# A nanobody against a Myxococcia cupin

The target was a cupin domain-containing protein from Myxococcia, and the sequence used may represent just one domain of it.

Target sequence: MADGGSDKPGESRGALGPIATKVLYEDERVRIWDQLIEPGETTGPHHHALPYALVTVEGAPLDVIPVEGFPMMHGSETLSVDLPDRTASVLEAGSYEDARNTGDRPYRAILVEFKQAAQADA

The site lay mainly along the target's strand segments Leu79 to Leu83 and Thr87 to Leu91, bordered by loop residues including Pro51, His74 and Glu92. The binder was a nanobody of 118 residues, numbered sequentially along the chain rather than by an antibody scheme.

Starting nanobody: EVQLVESGGGLVQAGGSLRLSCAASGSNIGLYTLRWYRQAPGKQRELVASITVSDIKLYVDSVKGRFTISRDNAENTLYLQMNSLKPEDTAVYYCWDKRPGGSDEGYWGQGTQVTVSS

Predicted complex (target, then binder):
């Protein structure tokens, strides 16, 4: 984990960030993320451009917060979700969201993004 | 042949409770995401609560802590328990089933009216 002296530019101006905390593995078929959200912290606004599996290792209540500035296809209200330990879901691409841990313990998950399957070579 | 029939609506005083039911036929509700929506006069239909196949439950902030979504797979029925009702909860409530093969957006019930008087 090298963090040099030059960090991210100011992302508070509506810039979208990564969907999770750290890429663990990536090839042409998948990208696998570690996600840690400490109590009271957020992921930051992000966009799920790929379908993905969400595997919750240590669950927490989360608020899922709409990202301002997008078409009214999303509701304007924050959604509350309670994610249990050791569960899994597969989710569609397309969501713009932020997520905040409203619980008292760290939320830990693995996200597996599915890239387009390689076409068969003739 | 998929049918969703809501019931349990009615007139109730502010602070009261109602339980809405959505009985499904022609579909196994345990296989799909299920939702409650509501539509107040002059407003667009809006999400209220959602429950996934994995039993992950989501609520809009305006109902969090007051409403509970649940289902009974043996009775093939979706529920919405509504406590601490407020006049702004007045709306027609609809259940929705994400089952493929319906309209492009799944299957809708006919709705049940909830009216909360002050």
């Amino acid at each position: 984990m090298a963090d040099g002296g030059s960090d991210k530019p100011g992302e508070s101006r509506g810039a979208l960030g990564p969907i999770a905390t750290k890429v663990l593995y990536e090839d042409e078929r998948v990208r696998i993320w570690d996600q840690l959200i400490e109590p009271g912290e957020t992921t930051g606004p992000h966009h799920h451009a790929l379908p993905y599996a969400l595997v919750t290792v240590e669950g927490a209540p989360l608020d899922v917060i709409p990202v301002e500035g997008f078409p009214m296809m999303h509701g304007s209200e924050t959604l509350s979700v309670d994610l249990p330990d050791r569960t899994a879901s597969v989710l569609e691409a397309g969501s713009y969201e932020d997520a905040r841990n409203t619980g008292d313990r760290p939320y830990r998950a693995i996200l597996v993004e599915f890239k387009q399957a390689a076409q068969a070579d003739a | 042949e998929v049918q969703l029939v809501e019931s349990g609506g009615g007139l109730v005083q502010a602070g009261g409770s109602l339980r809405l039911s959505c009985a499904a036929s022609g579909s196994n509700i345990g296989l799909y995401t299920l939702r409650w929506y509501r539509q107040a006069p002059g407003k667009q239909r809006e999400l209220v609560a959602s429950i996934t196949v994995s039993d992950i439950k989501l609520y809009v902030d305006s109902v969090k802590g007051r409403f509970t979504i649940s289902r009974d797979n043996a009775e093939n029925t979706l529920y919405l328990q509504m406590n601490s009702l407020k006049p702004e909860d007045t709306a027609v409530y609809y259940c929705w089933d994400k089952r493929p093969g319906g309209s492009d957006e799944g299957y809708w019930g006919q709705g049940t009216q909830v009216t909360v008087s002050s």

All structures and effects described here were computed, and none was measured by experiment. At each step, a script made one or more substitutions in the best design so far, called the reference. The first reference was the starting nanobody, which had no reliably predicted position on the target.

## CDR2 and its surroundings

Step 1 combined I56E and L58V in CDR2 with K98R in CDR3. With the reference unplaced, none of the old residues had contacts that could be assigned. The variant came out behind in the prediction and was dropped. Its position was also uncertain, so contacts could not explain the difference.

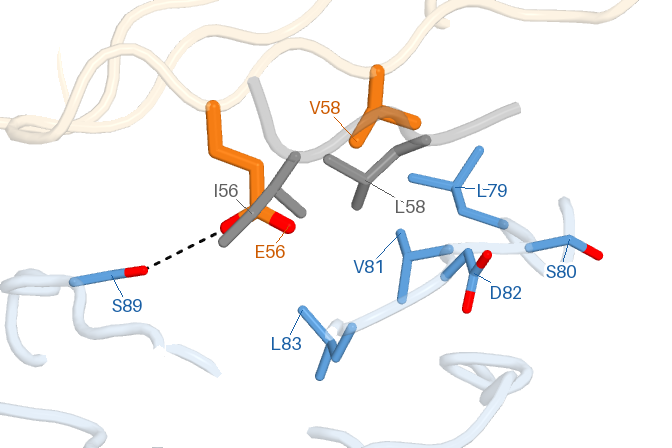
I56E and L58V near target Leu79 to Leu83 and Ser89, with old side chains in gray, new ones in orange and target residues in blue. Here and below, any dashes link polar atoms that lie close in one sampled model; only those that persist from model to model count as bonds in the text.

Step 2 made S54P, L58K and Y59L, all at CDR2 positions with no known partners. The result was a predicted loss, again without a dependable model of the complex. Proline restricts the backbone and removes its amide hydrogen, but its effect could not be separated from the others.

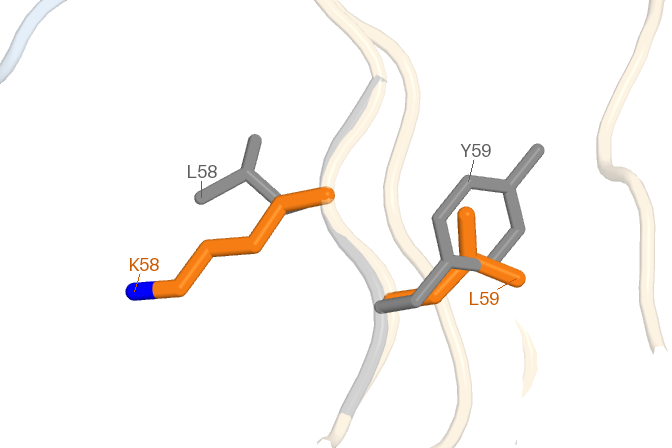
L58K and Y59L, with the old binder overlaid on the new pose and no target residue near enough to draw.

In step 3, K57T and L58R exchanged a positive side chain for a small polar one and placed a positive charge next door. Neither old residue had an established contact. The pair came out behind in the prediction, and the binder remained unplaced, leaving the cause open.

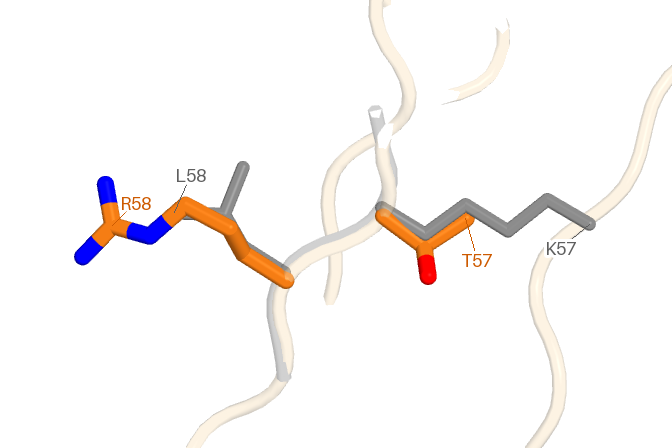
K57T and L58R, with the old binder superposed on the new pose and no target residue within drawing range.

Step 4 introduced S54I, I56L and K57R, still in a CDR2 with no defined contacts. This too was a predicted loss. The added hydrophobic surface brought no trustworthy pose, and the starting design remained the reference.

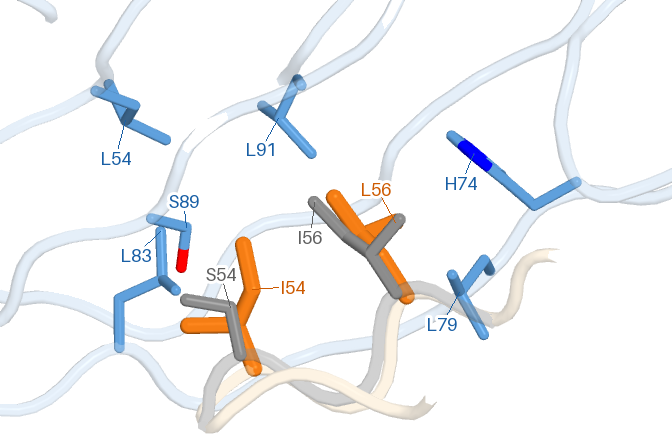
S54I and I56L, with the old binder overlaid on the new pose, near target Leu54, His74, Leu79, Leu83, Ser89 and Leu91.

Step 5 made the single substitution L58A, shortening a leucine that had no assignable partner. It was predicted to stabilize the complex and became the reference. The binder now had a credible pose, with Ala58 resting against target Leu79 and Val81. A methyl group probably suited this hydrophobic spot because it let the two backbones approach closely. The valine, lysine and arginine tried earlier were all larger, although each had come with other substitutions.

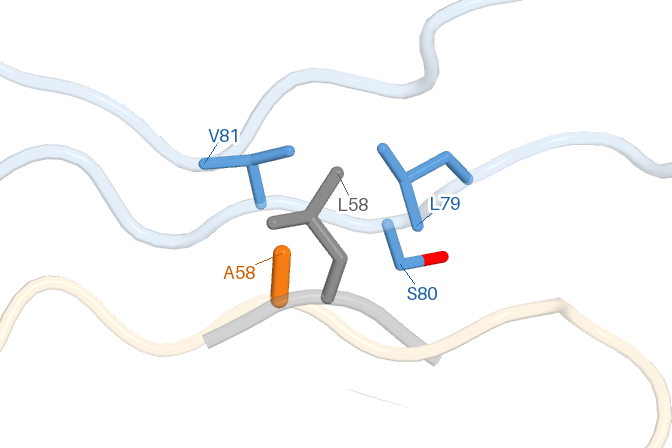
L58A beside target Leu79, Ser80 and Val81.

## The loops around target Ser89 to Glu92

Step 6 joined I29L and T33M in CDR1 to G101F in CDR3. None of the old residues touched the target consistently. The set came out ahead in the prediction and was carried forward. Phe101 lay against target Val90, Met33 grazed target Leu91, and Leu29 made no lasting contact. Binder Asp61 also no longer sat close to the like-charged target Asp63. Both the added nonpolar contact and the eased repulsion may have helped, but no single substitution could be credited.

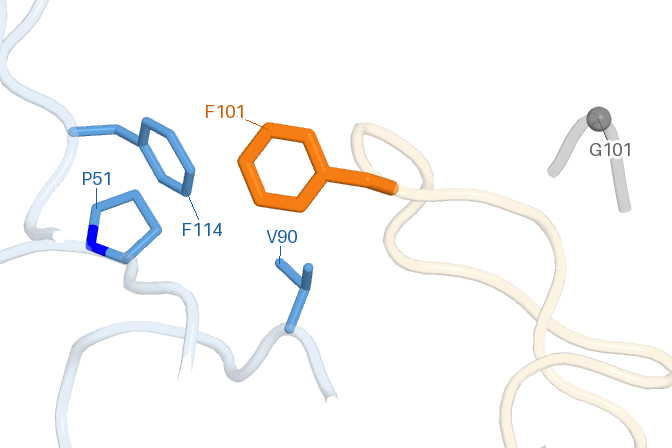
G101F, with the old binder superposed on the new pose, near target Pro51, Val90 and Phe114.

Step 7 paired T52M with R99K. Binder Thr52 had only brushed target Ala88 and Ser89, while Arg99 had no persistent partner. The pair gave a predicted gain and formed the new reference. Met52 lightly touched target Ser89 and Leu91, and Lys99 stayed out of contact. Nearby, binder Lys98 settled against target Glu92, which also gained hydrogen bonds from the backbone at binder Gly102 and Ser103. The benefit may therefore have come partly from a repositioned CDR3.

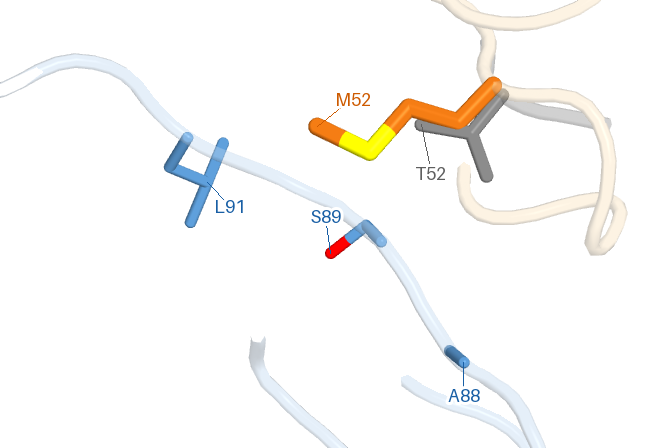
T52M next to target Ala88, Ser89 and Leu91.

In step 8, N28I replaced a polar CDR1 residue that made no regular contact with the target. The variant came out behind in the prediction and was discarded. Ile28 found no partner either, so the contacts offered no explanation.

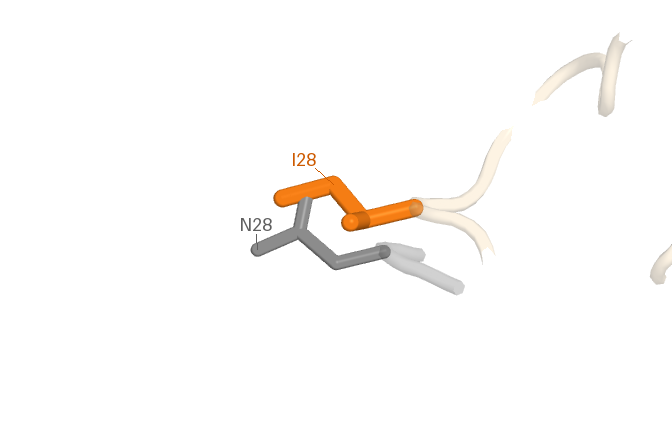
N28I, with no target residue close enough to show.

Step 9 made P100G and G106E in CDR3, where neither old residue had engaged the target steadily. Together they were predicted to stabilize the complex, and both were kept. The new residues also stayed clear of the target, but binder Phe101 gained contact with target Leu91. Target Glu92 lost its packing against binder Lys98 and its hydrogen bond to binder Ser103, although a salt bridge to Lys98 was present in this design. One possible reading was that the altered loop flexibility let Phe101 seat itself better.

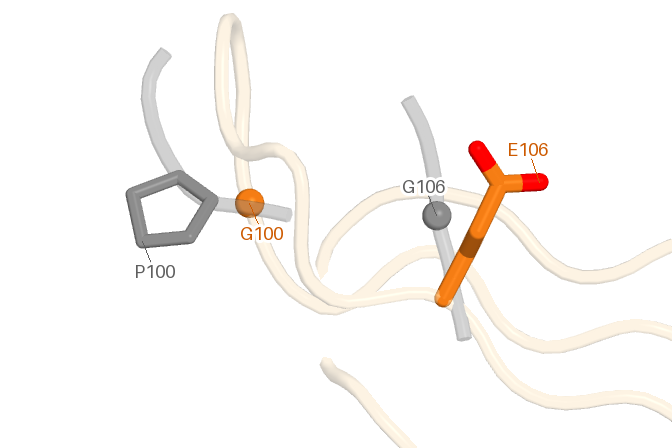
P100G and G106E, with no target residue in drawing range.

Step 10 combined Y32M and K98Y. Binder Tyr32 had hydrogen-bonded to the backbone of target Val90, and Lys98 had formed the salt bridge with target Glu92. The predicted loss was large, and the reference stood. Met32 merely lay against Val90, while Tyr98 touched Glu92 and offered it a neutral hydrogen bond. Binder Asp104 came close to that same negative side chain, binder Gly102 lost its bond to it, and Met52 left target Ser89. Giving up both a backbone hydrogen bond and a charge pair was the likely cost.

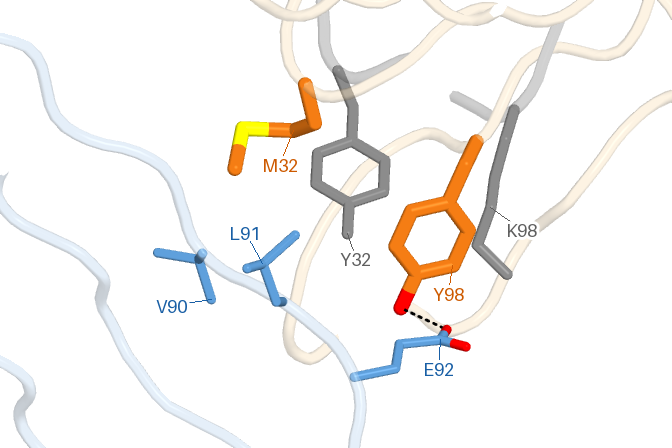
Y32M and K98Y facing target Val90, Leu91 and Glu92.

Step 11 made Y32N, M52W and A58H. In the reference, Tyr32 bonded to the target's Val90 backbone, Met52 leaned on target Ser89 and Leu91, and Ala58 met target Leu79 and Val81. The variant came out far behind in the prediction and could no longer be placed reliably. Asparagine may have been too short to replace tyrosine, and the new rings may have crowded the target's strands, but these possibilities could not be told apart.

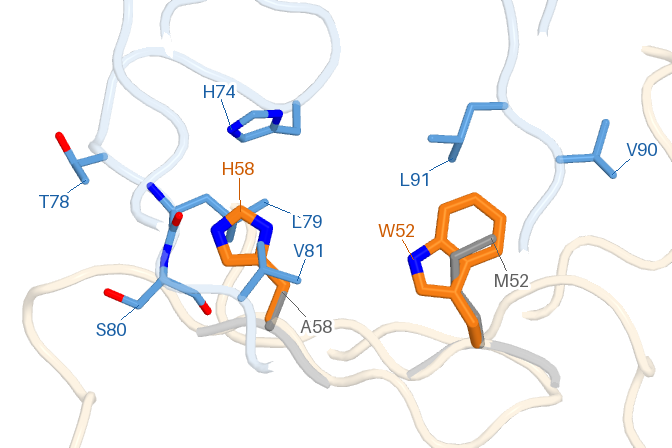
M52W and A58H, with the variant overlaid on the earlier design's pose, near target His74, Thr78 to Val81, Val90 and Leu91.

Step 12 changed only one residue, through F101R. The phenyl ring had covered target Pro51, Val90, Leu91 and Glu92. The substitution was predicted to destabilize the complex greatly. Arg101 retained contact with Val90, Leu91 and Glu92 but not Pro51, and the salt bridge from binder Lys98 to Glu92 disappeared. Despite the nearby acid, a positive charge probably fitted poorly on this largely nonpolar patch and may have disturbed the existing ion pair.

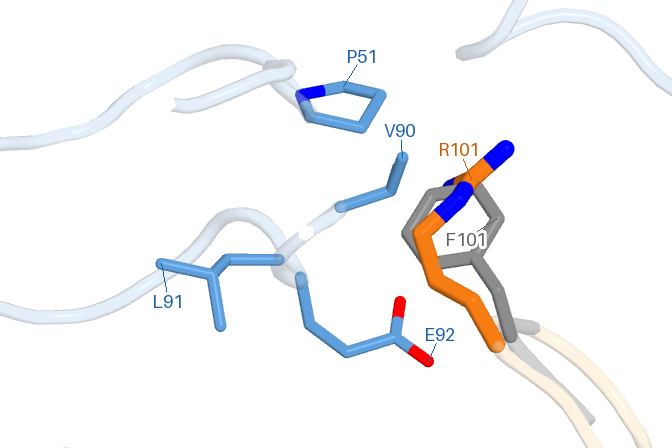
F101R among target Pro51, Val90, Leu91 and Glu92.

Step 13 coupled R35Y with F101V. Binder Arg35 had made glancing contact with target His74, and Phe101 had spanned target Pro51 and Val90 to Glu92. A predicted loss followed, and neither substitution was kept. Tyr35 sat more firmly against His74, but Val101 fell short of Pro51, and binder Met52 lost target Leu91. The thinner coverage of this patch may have mattered, though Tyr35 could also have been responsible.

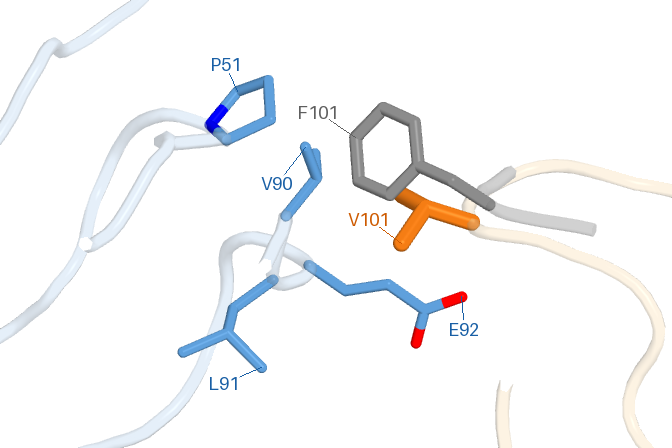
F101V alongside target Pro51, Val90, Leu91 and Glu92.

In step 14, Y32V alone replaced the tyrosine that bonded to the backbone of target Val90. It came out behind in the prediction. Val32 had no lasting contact with the target. This isolated result suggested that the position needed both reach and a hydrogen-bonding tip, a combination that methionine and asparagine had also lacked.

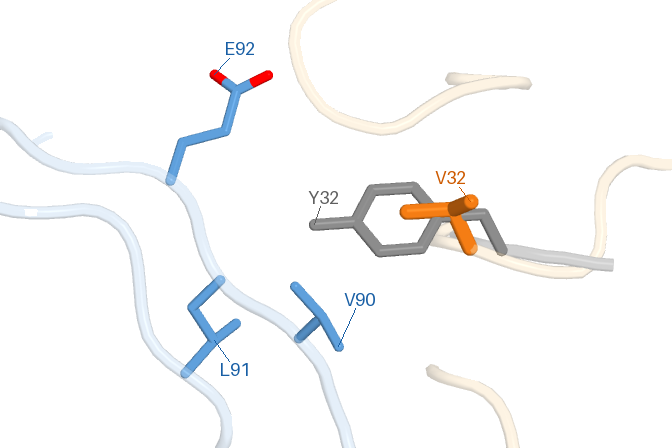
Y32V opposite target Val90, Leu91 and Glu92.

## The surface from target Ser80 to Ala88

Step 15 made the conservative substitutions I56L and Y59F. Binder Ile56 had nestled against target Leu83 and Thr87, and Tyr59 had shared a backbone hydrogen bond with target Ser80. The pair was predicted to destabilize the complex and was set aside. Phe59 preserved the backbone bond, whereas Leu56 kept Leu83 but lost Thr87. The branching of isoleucine may have fitted better, although a role for the tyrosine hydroxyl was not excluded.

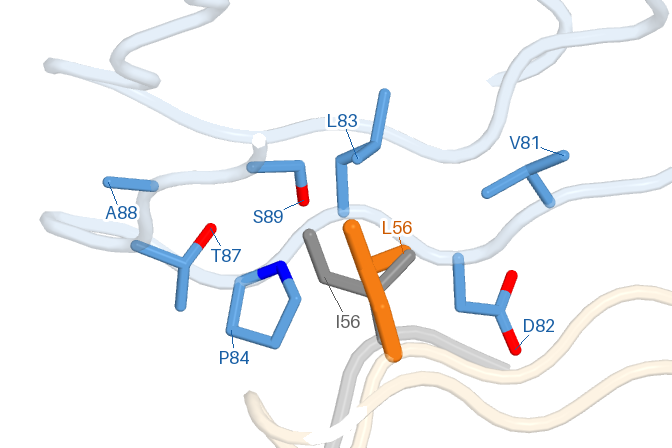
I56L beside the target stretch from Val81 to Ser89.

Step 16 combined S54H and F101S. Binder Ser54 had hydrogen-bonded to the backbone of target Ala88, while Phe101 had covered target Pro51 and Val90 to Glu92. The prediction was essentially unchanged, and the reference was retained. His54 kept the Ala88 bond and added contact with target Thr87, while Ser101 touched only Val90. Binder Val53 and Ile56 gained target Ser89 and Pro84, respectively. However, Met52 lost its packing, and binder Lys57 lost its backbone bond to target Asp82. Gains and losses may have cancelled, which suggested that Phe101 was not indispensable in every context.

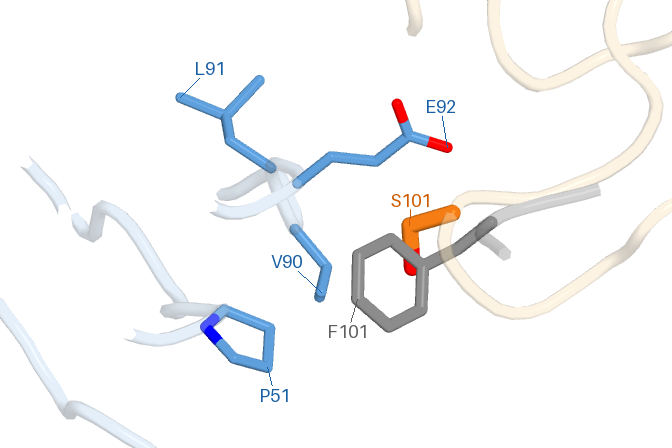
F101S near target Pro51, Val90, Leu91 and Glu92.

## The whole interface

The best design was the one from step 9, carrying I29L, T33M, T52M, L58A, R99K, P100G, G101F and G106E. It came out far ahead of the start in the prediction, and its interface was modelled with confidence.

Final nanobody: EVQLVESGGGLVQAGGSLRLSCAASGSNLGLYMLRWYRQAPGKQRELVASIMVSDIKAYVDSVKGRFTISRDNAENTLYLQMNSLKPEDTAVYYCWDKKGFGSDEEYWGQGTQVTVSS

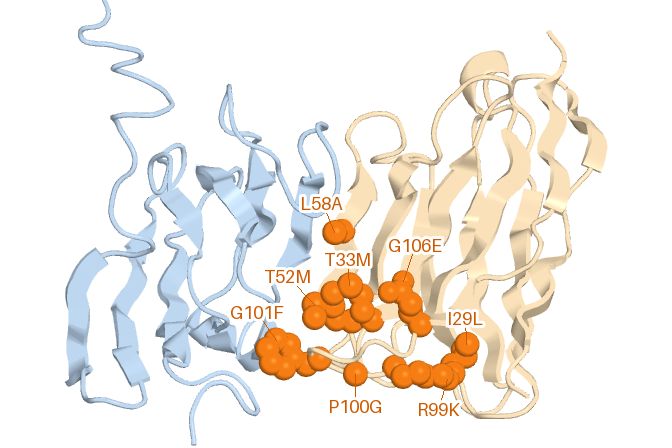
The whole final complex, with the target in pale blue, the binder in pale orange and the side chains that differ from the start as orange spheres.

The predictions favored a binder that lay along the target's strand backbone, with binder Lys57, Tyr59 and Asp61 making main-chain hydrogen bonds to target Asp82, Ser80 and Thr78. Within this stretch, they favored a small side chain at binder position 58, against target Leu79 and Val81. Isoleucine served at position 56, against target Leu83 and Thr87.

On the target's other strand segment, the favored design offered hydrogen bonds from binder Tyr32 and Ser54 to the backbone of target Val90 and Ala88, with a flexible methionine at 52 over target Ser89 and Leu91. Phenylalanine at binder position 101 covered the patch around target Pro51 and Val90, although serine was tolerated together with His54. Target Glu92 was best met by positive Lys98 and the backbone of Gly102 in the binder.

The predictions argued most directly against leucine at binder position 58, arginine at 101, isoleucine at 28 and removal of Tyr32. Combined substitutions also cautioned against bulky rings at 52 and 58 and against losing the charge at 98. Binder Glu46 and Asp61 sat near the like-charged target Glu77 and Asp63 in the final model, and substitutions at those binder positions remained untested.